The target is the cytotoxic translational repressor of a toxin-antitoxin stability system from Campylobacterales.

Target sequence: MYSIETLEEVEDDLLLLPKEVLVEALAYFDKYKTNPFQYSQPLENKGGRDLRGCRKTYIANATYRIILQVEKGVAKIVSIICVGERNNMDAYNTAHARLNLQK

Starting nanobody binder, numbered sequentially along the chain: QVQLVESGGGVVQPGRSLRLSCAASGSTFRLLLAGWYRQAPGKQRELVASILSTSDATNYADSVKGRFTISRDNSKNTMYLQMNSLKPEDTAVYYCYAFIILRRSDGRSRIDLYWGQGTQVTVSS

Predicted structure:
């Protein structure tokens, strides 16, 4: 069973969501505990951004998305990277920026 | 660690009121979504009411709309369910629940679902 973690910035992402979208996002976080791969899809590699290993879930009739990573190793962790509107190009840039803080 | 503790259940006559409380205590945490489920004997748990911490927007099961009101007092980390016009079919164990963010020192947070122990509500003449 996976534990669900978020980057600190995701708290603000969640606070900005409409009620119905937040409820659906939380329901998916709970589903990720048992099988994050069943409830998400891989992100495609694009434009020199290194988002390999990230996955996505579309919510709210595909108008919003969750971007996540599944950490492999001793601990089973799903890391929520960002949650935002699908048509916001900044969601991919945001995920890329948040992940590169380790370098 | 976070604990949710319900109180306020009891035995009442039909048409009367009860107010349930759910107090959250423990480590530093942030509440995202909280609410109440109930379970009658031999039945599955069903959602009764929920409230969002971000907007205080509420949601109710059709069977309780207009009779039950959920609310929060952030200063006490406590959520309430005001149950008016109680009916025998409202008899159940009521469980509070919350999706909670626990902050970690490494710049990450954990999100998890917590349940209270349940409080019995019995509506009978």
């Amino acid at each position: 069973m996976y534990s669900i973690e978020t980057l600190e910035e995701v708290e603000d992402d969640l606070l900005l969501l409409p009620k119905e979208v937040l409820v659906e996002a939380l329901a998916y976080f709970d589903k990720y505990k048992t099988n994050p791969f069943q409830y998400s899809q891989p992100l495609e590699n694009k434009g020199g951004r290194d988002l390999r290993g990230c996955r996505k879930t579309y919510i709210a009739n595909a108008t919003y998305r969750i971007i996540l990573q599944v950490e492999k190793g001793v601990a089973k962790i799903v890391s929520i990277i960002c949650v935002g509107e699908r048509n916001n190009m900044d969601a991919y840039n945001t995920a890329h920026a948040r992940l590169n803080l380790q370098k | 660690q976070v604990q949710l503790v319900e109180s306020g259940g009891g035995v009442v006559q039909p048409g009367r009121s009860l107010r349930l409380s759910c107090a959250a205590s423990g480590s530093t945490f942030r509440l995202l979504l909280a609410g109440w489920y109930r379970q009658a004997p031999g039945k599955q748990r069903e959602l009764v009411a929920s409230i969002l911490s971000t907007s205080d927007a509420t949601n109710y099961a059709d069977s309780v709309k207009g009779r039950f009101t959920i609310s929060r007092d952030n200063s006490k980390n406590t959520m309430y369910l005001q149950m008016n016009s109680l009916k025998p079919e409202d008899t159940a164990v009521y469980y509070c629940y919350a999706f909670i963010i626990l902050r970690r020192s490494d710049g990450r947070s954990r999100i998890d679902l917590y349940w209270g122990q349940g409080t019995q509500v019995t509506v009978s003449s």

All structures and binding effects described here are computed predictions, and none has been measured.

## Step 1: R104T

Problem: The starting design is the first parent. What does the swap R104T do in its CDR3 loop?

Solution: Computed binding stays about level, and the parent is kept. Binder Arg104 forms a salt bridge with target Glu5, whereas threonine finds no lasting contact. That bridge appears dispensable, perhaps because binder Arg108 also pairs with Glu5.

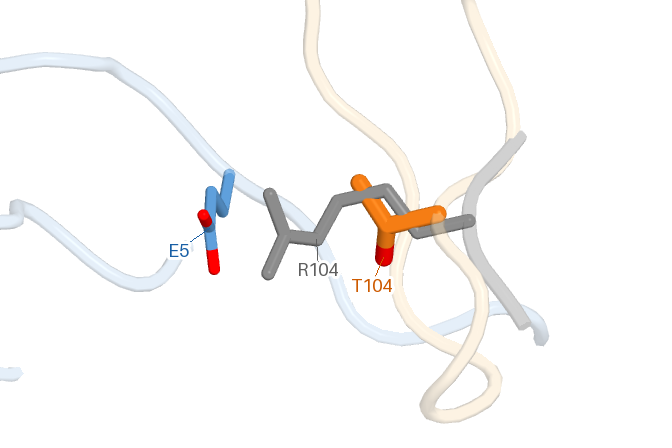
R104T beside target Glu5, with the old side chain in gray, the new one in orange and the target in blue. Only one of the repeated predictions is pictured each time, with dashes for its possible hydrogen bonds; the description keeps to bonds found in a majority of the models.

## Step 2: S109Q and I111R

Problem: How does the parent fare with both S109Q and I111R in CDR3?

Solution: The variant is predicted to bind worse and is dropped. In the parent, binder Ser109 and Ile111 make backbone hydrogen bonds to a target strand at Thr6 and Ile4, respectively. Ser109 also hydrogen-bonds to target Glu11, while Ile111 rests against target Thr6 and Phe29. The variant cannot be placed reliably. A charged arginine may suit the site by Phe29 poorly, but the two swaps cannot be judged separately.

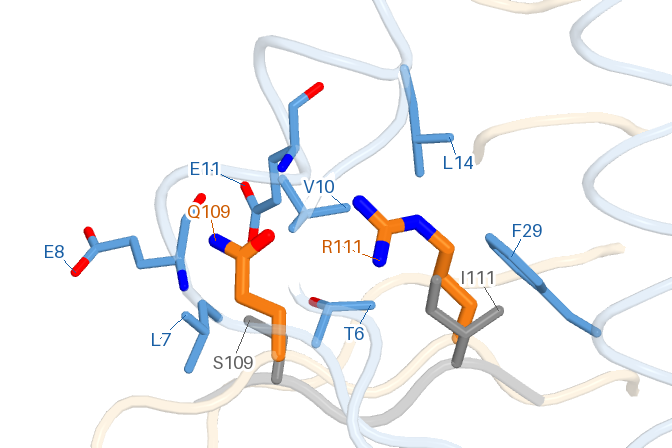
S109Q and I111R overlaid on the parent's pose, near target Thr6, Glu11 and Phe29.

## Step 3: G107T and R108D

Problem: What follows from making G107T and R108D together in CDR3?

Solution: Computed binding goes down, so the parent stays. Binder Gly107 bonds backbone to backbone with target Glu8, and binder Arg108 forms a salt bridge with target Glu5. The variant has no trustworthy bound structure. Aspartate could repel Glu5, or threonine could restrict a bend that glycine allows.

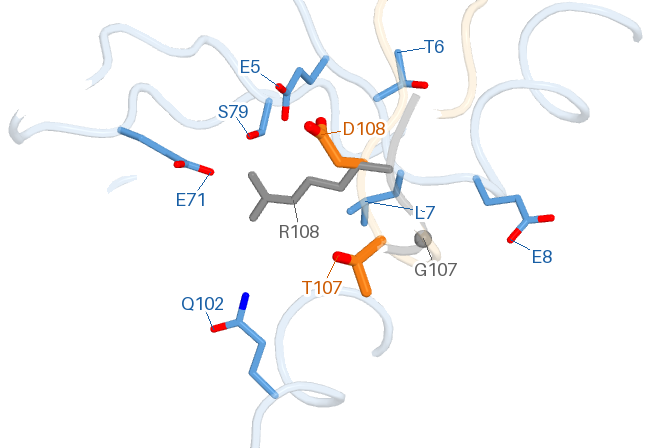
G107T and R108D overlaid on the parent's pose, near target Glu5, Glu8 and Glu71.

## Step 4: R103K

Problem: R103K exchanges one positive CDR3 side chain for another. What is the effect?

Solution: Predicted binding is essentially unchanged, and the swap is left behind. Binder Arg103 pairs with Glu11 on a target helix, while lysine bridges to both Glu8 and Glu11. The added salt bridge brings no evident gain, possibly because water competes for these charges.

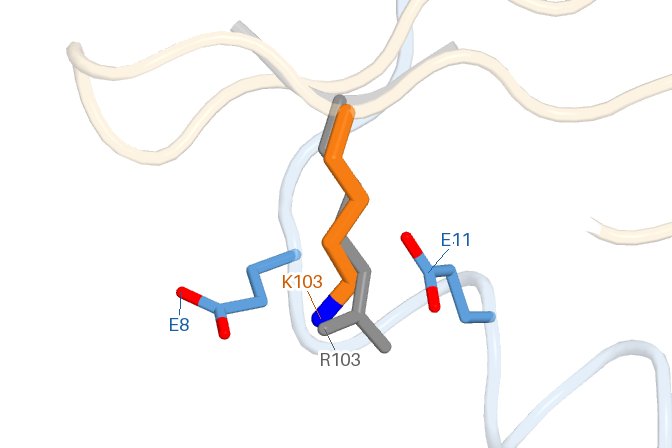
R103K with target Glu8 and Glu11.

## Step 5: L32I

Problem: L32I moves the branch point of a CDR1 side chain. How does the design respond?

Solution: It is predicted to bind about as well as the parent, which is kept. Binder Leu32 lies against target Leu26, whereas isoleucine only grazes target Leu14. This particular contact with Leu26 seems to matter little.

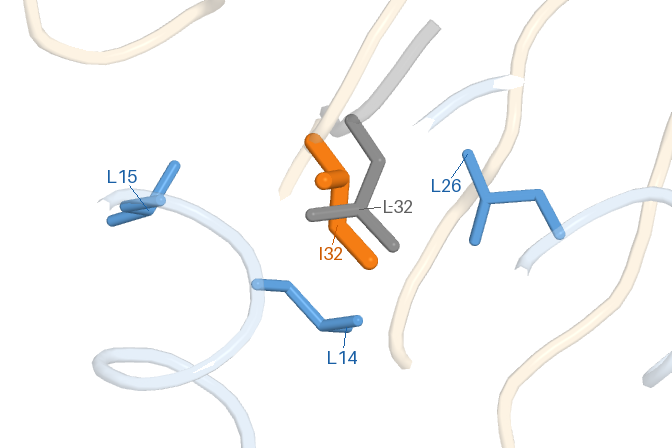
L32I among target Leu14, Leu15 and Leu26.

## Step 6: L33H, N59Y and R103Y

Problem: What happens with L33H in CDR1, N59Y in CDR2 and R103Y in CDR3?

Solution: Computed binding hardly moves, and none of the three is retained. Binder His33 keeps leucine's contact with target Leu26 and adds Val23. Binder position 59 only brushes target Lys19 with either side chain, and binder Tyr103 replaces the salt bridge to target Glu11 with a hydrogen bond.

Elsewhere, binder Arg30 leaves target Leu15, and binder Ser109 loses its bond to Glu11. Gains and losses may cancel, or each may be small.

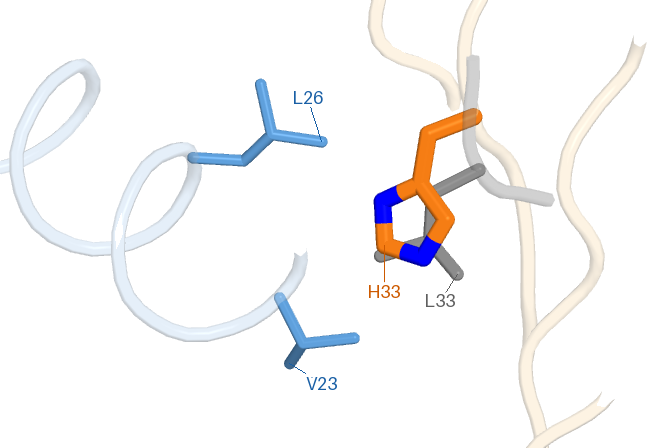
L33H with target Val23 and Leu26.

## Step 7: R108I

Problem: R108I makes a charged CDR3 position nonpolar. What results?

Solution: No real change in binding is predicted, so the parent remains. Isoleucine packs against target Glu5 in place of arginine's salt bridge, and binder Arg103 gains packing against target Glu11. This suggests that losing Arg108's positive charge does not by itself explain step 3.

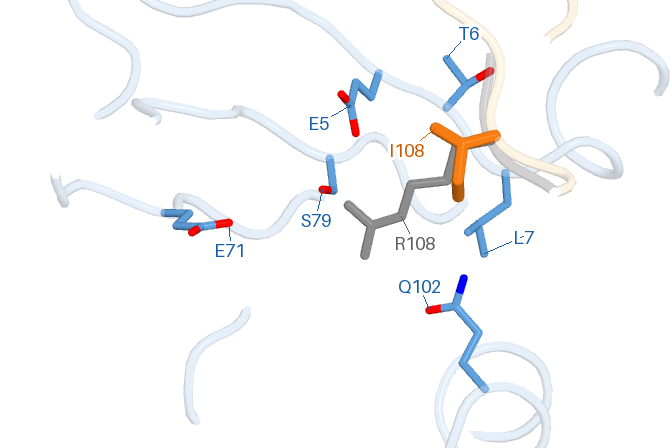
R108I near target Glu5, Leu7, Glu71 and Ser79.

## Step 8: I101L

Problem: I101L moves the branch point of a CDR3 side chain. How does the design respond?

Solution: It is predicted to bind far more tightly and becomes the parent. Both isoleucine and leucine lie against target Glu11, and binder Arg30 loses its contact with target Leu15, so the contacts do not explain the gain. Leucine branches farther from the backbone, which might let the loop settle more easily.

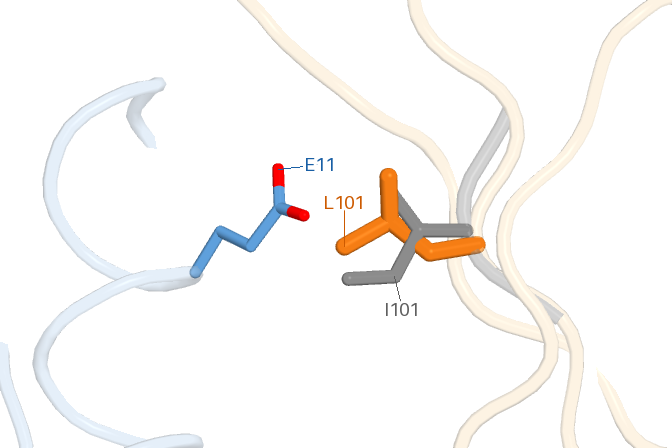
I101L with target Glu11.

## Step 9: L52V

Problem: With Leu101 in the parent, what does shortening a CDR2 side chain by L52V do?

Solution: Computed binding goes up, and the swap is carried forward. In this parent, binder Leu52 touches target Lys19 and Leu22. Valine keeps only Lys19, while binder Arg30 regains target Leu15. The smaller side chain may let the neighboring loops sit better against this helical surface.

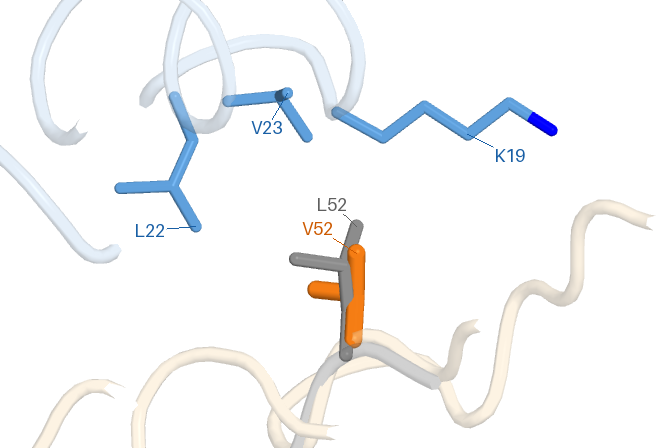
L52V with target Lys19, Leu22 and Val23.

## Step 10: L101H

Problem: The parent now has Val52 and Leu101. What does L101H do in CDR3?

Solution: The swap is predicted to destabilize the complex greatly and is discarded. Binder Leu101 rests against target Glu11, but the histidine variant's placement is too uncertain to assign contacts. Given that isoleucine also trails leucine by a wide margin, the site seems sensitive to shape as well as, perhaps, polarity.

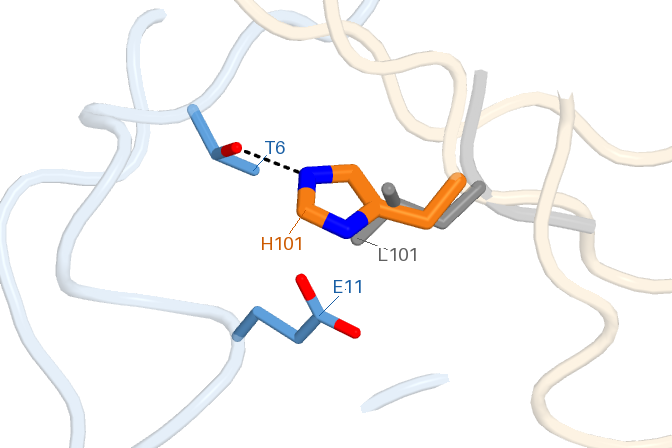
L101H with target Thr6 and Glu11.

## Step 11: D112E

Problem: D112E lengthens an acidic CDR3 side chain by one carbon. What follows?

Solution: The variant is predicted to bind more weakly, so binder Asp112 stays. Both acids form a salt bridge with target Lys33, leaving the loss unexplained by contacts. The more flexible glutamate may cost more to hold in place.

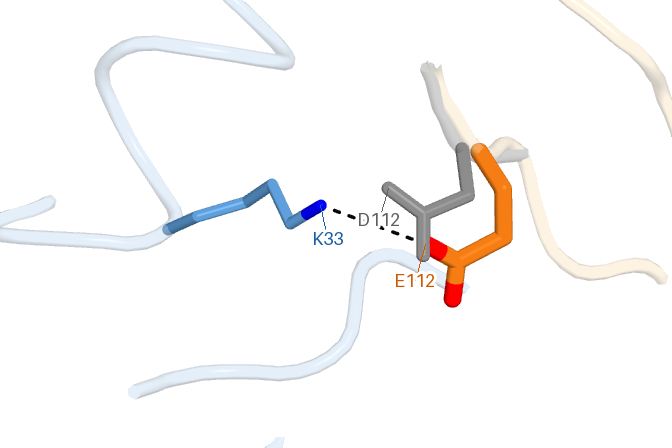
D112E with target Lys33.

## Step 12: R110Y

Problem: What comes of placing an aromatic ring in CDR3 with R110Y?

Solution: Predicted binding holds steady, and the parent is unchanged. Binder Arg110 only skims the target strand from Ser3 to Glu5. Tyrosine packs against Glu5 and hydrogen-bonds to it, but binder Arg103 loses its salt bridge to target Glu11, which may offset any benefit.

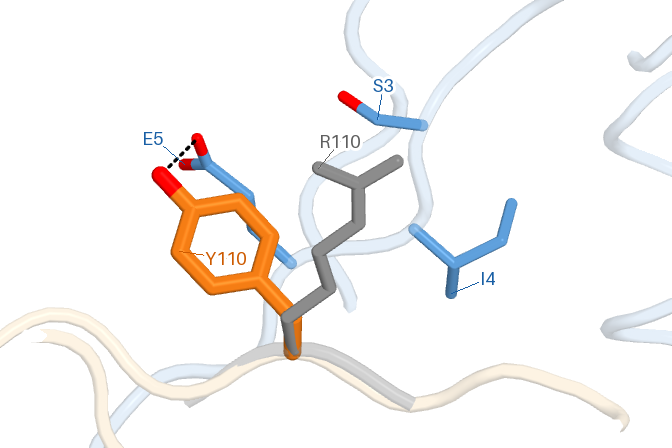
R110Y with target Ser3, Ile4 and Glu5.

## Step 13: L33Y and D112N

Problem: How does L33Y in CDR1 fare together with D112N in CDR3?

Solution: The pair is predicted to diminish binding and is set aside. Binder Tyr33 touches target Val23 and Leu26, just as leucine does in this parent. Binder Asn112 turns the salt bridge with target Lys33 into a hydrogen bond. The lost charge is a plausible cause, though tyrosine's bulk cannot be excluded.

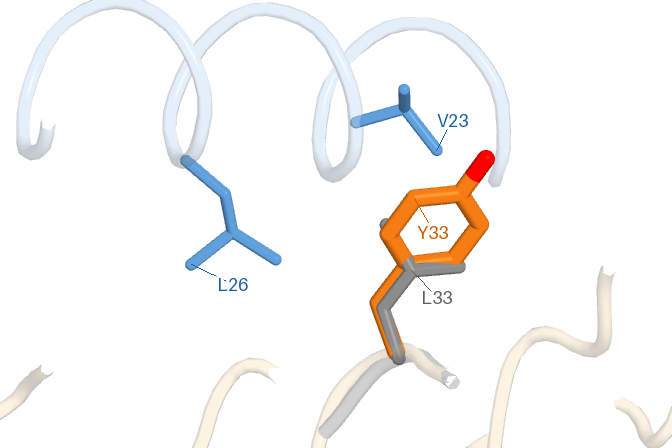
L33Y with target Val23 and Leu26.

## Step 14: F99Y and I111Y

Problem: F99Y and I111Y put two tyrosines in CDR3. What is the effect?

Solution: Together they are predicted to stabilize the complex, and both join the parent. Binder Phe99 touches target Leu26 and Asp30; Tyr99 keeps Leu26 and hydrogen-bonds to Asp30.

Binder Tyr111 preserves isoleucine's backbone bond to target Ile4 and its contact with Phe29. It gives up target Thr6 but packs against Ile4, Leu26 and Lys33, and hydrogen-bonds to Asp30 and the Leu26 backbone. Tyrosine plausibly suits this site between strand and helix because its ring covers nonpolar surface while its hydroxyl reaches polar partners.

Elsewhere, binder Leu32 gains packing against target Leu14, binder Gly107 and Arg110 gain hydrogen bonds to target Glu8 and Ser3, and binder Leu33 leaves target Val23. Neither swap can take sole credit.

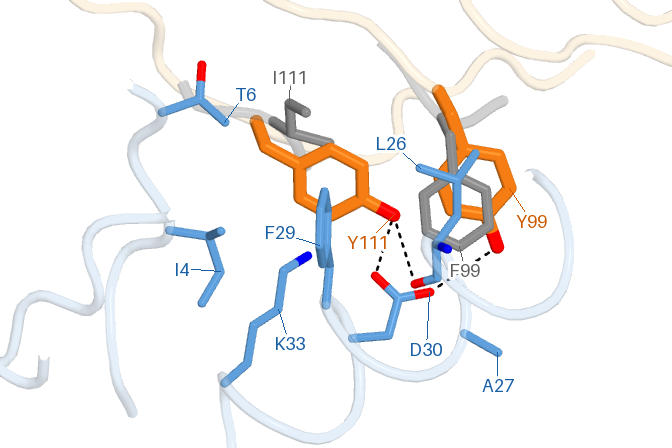
F99Y and I111Y among target Ile4, Leu26, Phe29, Asp30 and Lys33.

## Step 15: A57D, R103H and R104L

Problem: What happens when the new parent takes A57D in CDR2, plus R103H and R104L in CDR3?

Solution: The combination is predicted to boost binding, and all three swaps are kept. Binder Asp57, like alanine, only brushes target Lys19. Binder His103 hydrogen-bonds to target Glu11 in place of a salt bridge, and binder Leu104 merely grazes target Glu5, where arginine formed another. The Gly107 and Arg110 hydrogen bonds from step 14 disappear.

These contacts do not account for the gain. Longer-range attraction between Asp57 and Lys19 is possible, but no swap is isolated.

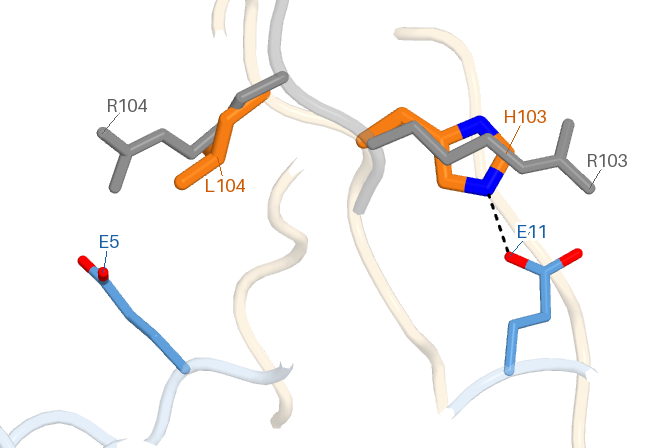
R103H and R104L with target Glu5 and Glu11.

## Step 16: R30T

Problem: How does this parent respond to R30T in CDR1?

Solution: Computed binding is much the same, and binder Arg30 stays. Arginine lies against target Glu11 and Leu15 and forms a salt bridge with Glu11. Threonine loses Leu15 but still touches Glu11 and hydrogen-bonds to it, so a neutral donor appears sufficient.

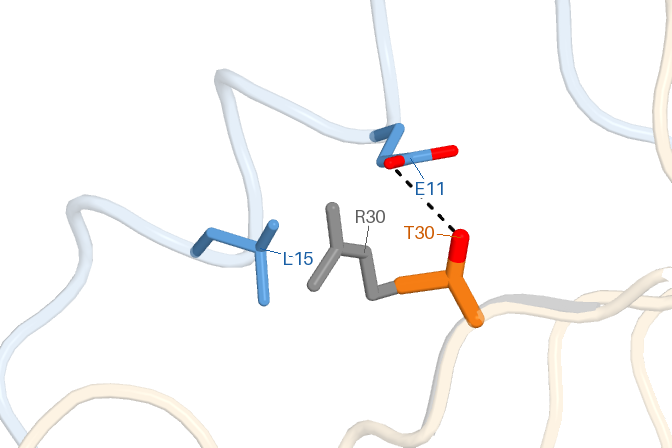
R30T with target Glu11 and Leu15.

## Step 17: S109L

Problem: S109L replaces a small polar CDR3 side chain with a larger nonpolar one. What results?

Solution: The variant is predicted to bind about equally well and is not adopted. Leucine keeps serine's backbone bond to target Thr6 and adds packing against target Glu8 and Glu11. This tolerance of bulk hints that I111R was the trouble in step 2, although glutamine is never tested alone.

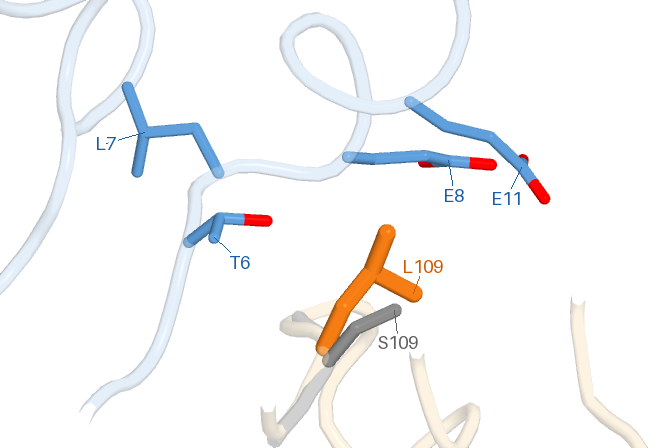
S109L with target Thr6, Leu7, Glu8 and Glu11.

## Step 18: R110L

Problem: What does removing a CDR3 charge with R110L do?

Solution: Predicted binding barely shifts, and the parent stands. Both side chains only skim target Ser3, Ile4 and Glu5. Binder Arg108 loses a salt bridge it makes with target Glu71 in this parent, at no apparent cost.

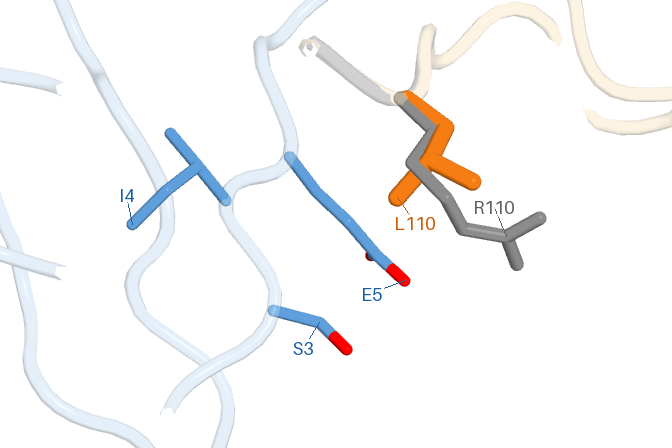
R110L with target Ser3, Ile4 and Glu5.

## The resulting design

The best design comes from step 15 and carries L52V, A57D, F99Y, I101L, R103H, R104L and I111Y. It is predicted to bind far better than the start, with a confidently modelled interface.

Final sequence: QVQLVESGGGVVQPGRSLRLSCAASGSTFRLLLAGWYRQAPGKQRELVASIVSTSDDTNYADSVKGRFTISRDNSKNTMYLQMNSLKPEDTAVYYCYAYILLHLSDGRSRYDLYWGQGTQVTVSS

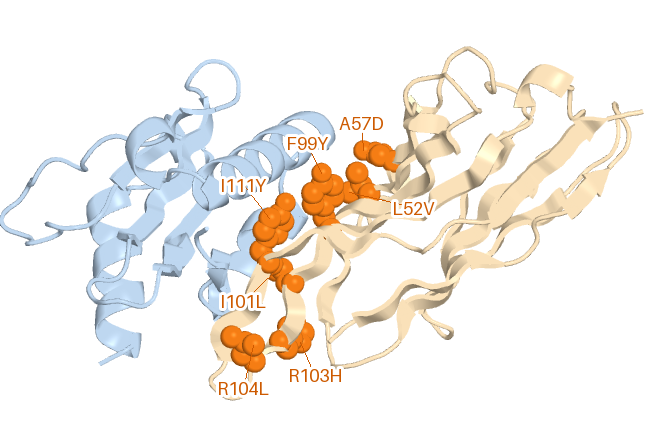
The whole final complex, with the target pale blue, the binder pale orange and side chains that differ from the start as orange spheres.

## What this target wants

The predictions favor a CDR3 whose backbone pairs with the target strand, through binder positions 109 and 111 at target Thr6 and Ile4. They favor tyrosines at binder 99 and 111, tested as a pair, against the target helix bearing Leu26, Phe29 and Asp30. The clearest single preferences are leucine at binder 101 against target Glu11, valine at binder 52 against target Lys19, and aspartate at binder 112 opposite target Lys33.

Although the target offers several glutamates, the modelled binder can give up a positive charge at 30, 103, 104, 108 or 110 with little effect. Every side chain tried at binder 30 and 103 can still donate a hydrogen bond to target Glu11.

The predictions argue against histidine or isoleucine at binder 101 and glutamate at 112, and against the pairs S109Q with I111R, G107T with R108D, and L33Y with D112N. Overall, they favor well-fitting side-chain shapes at a few positions over additional salt bridges.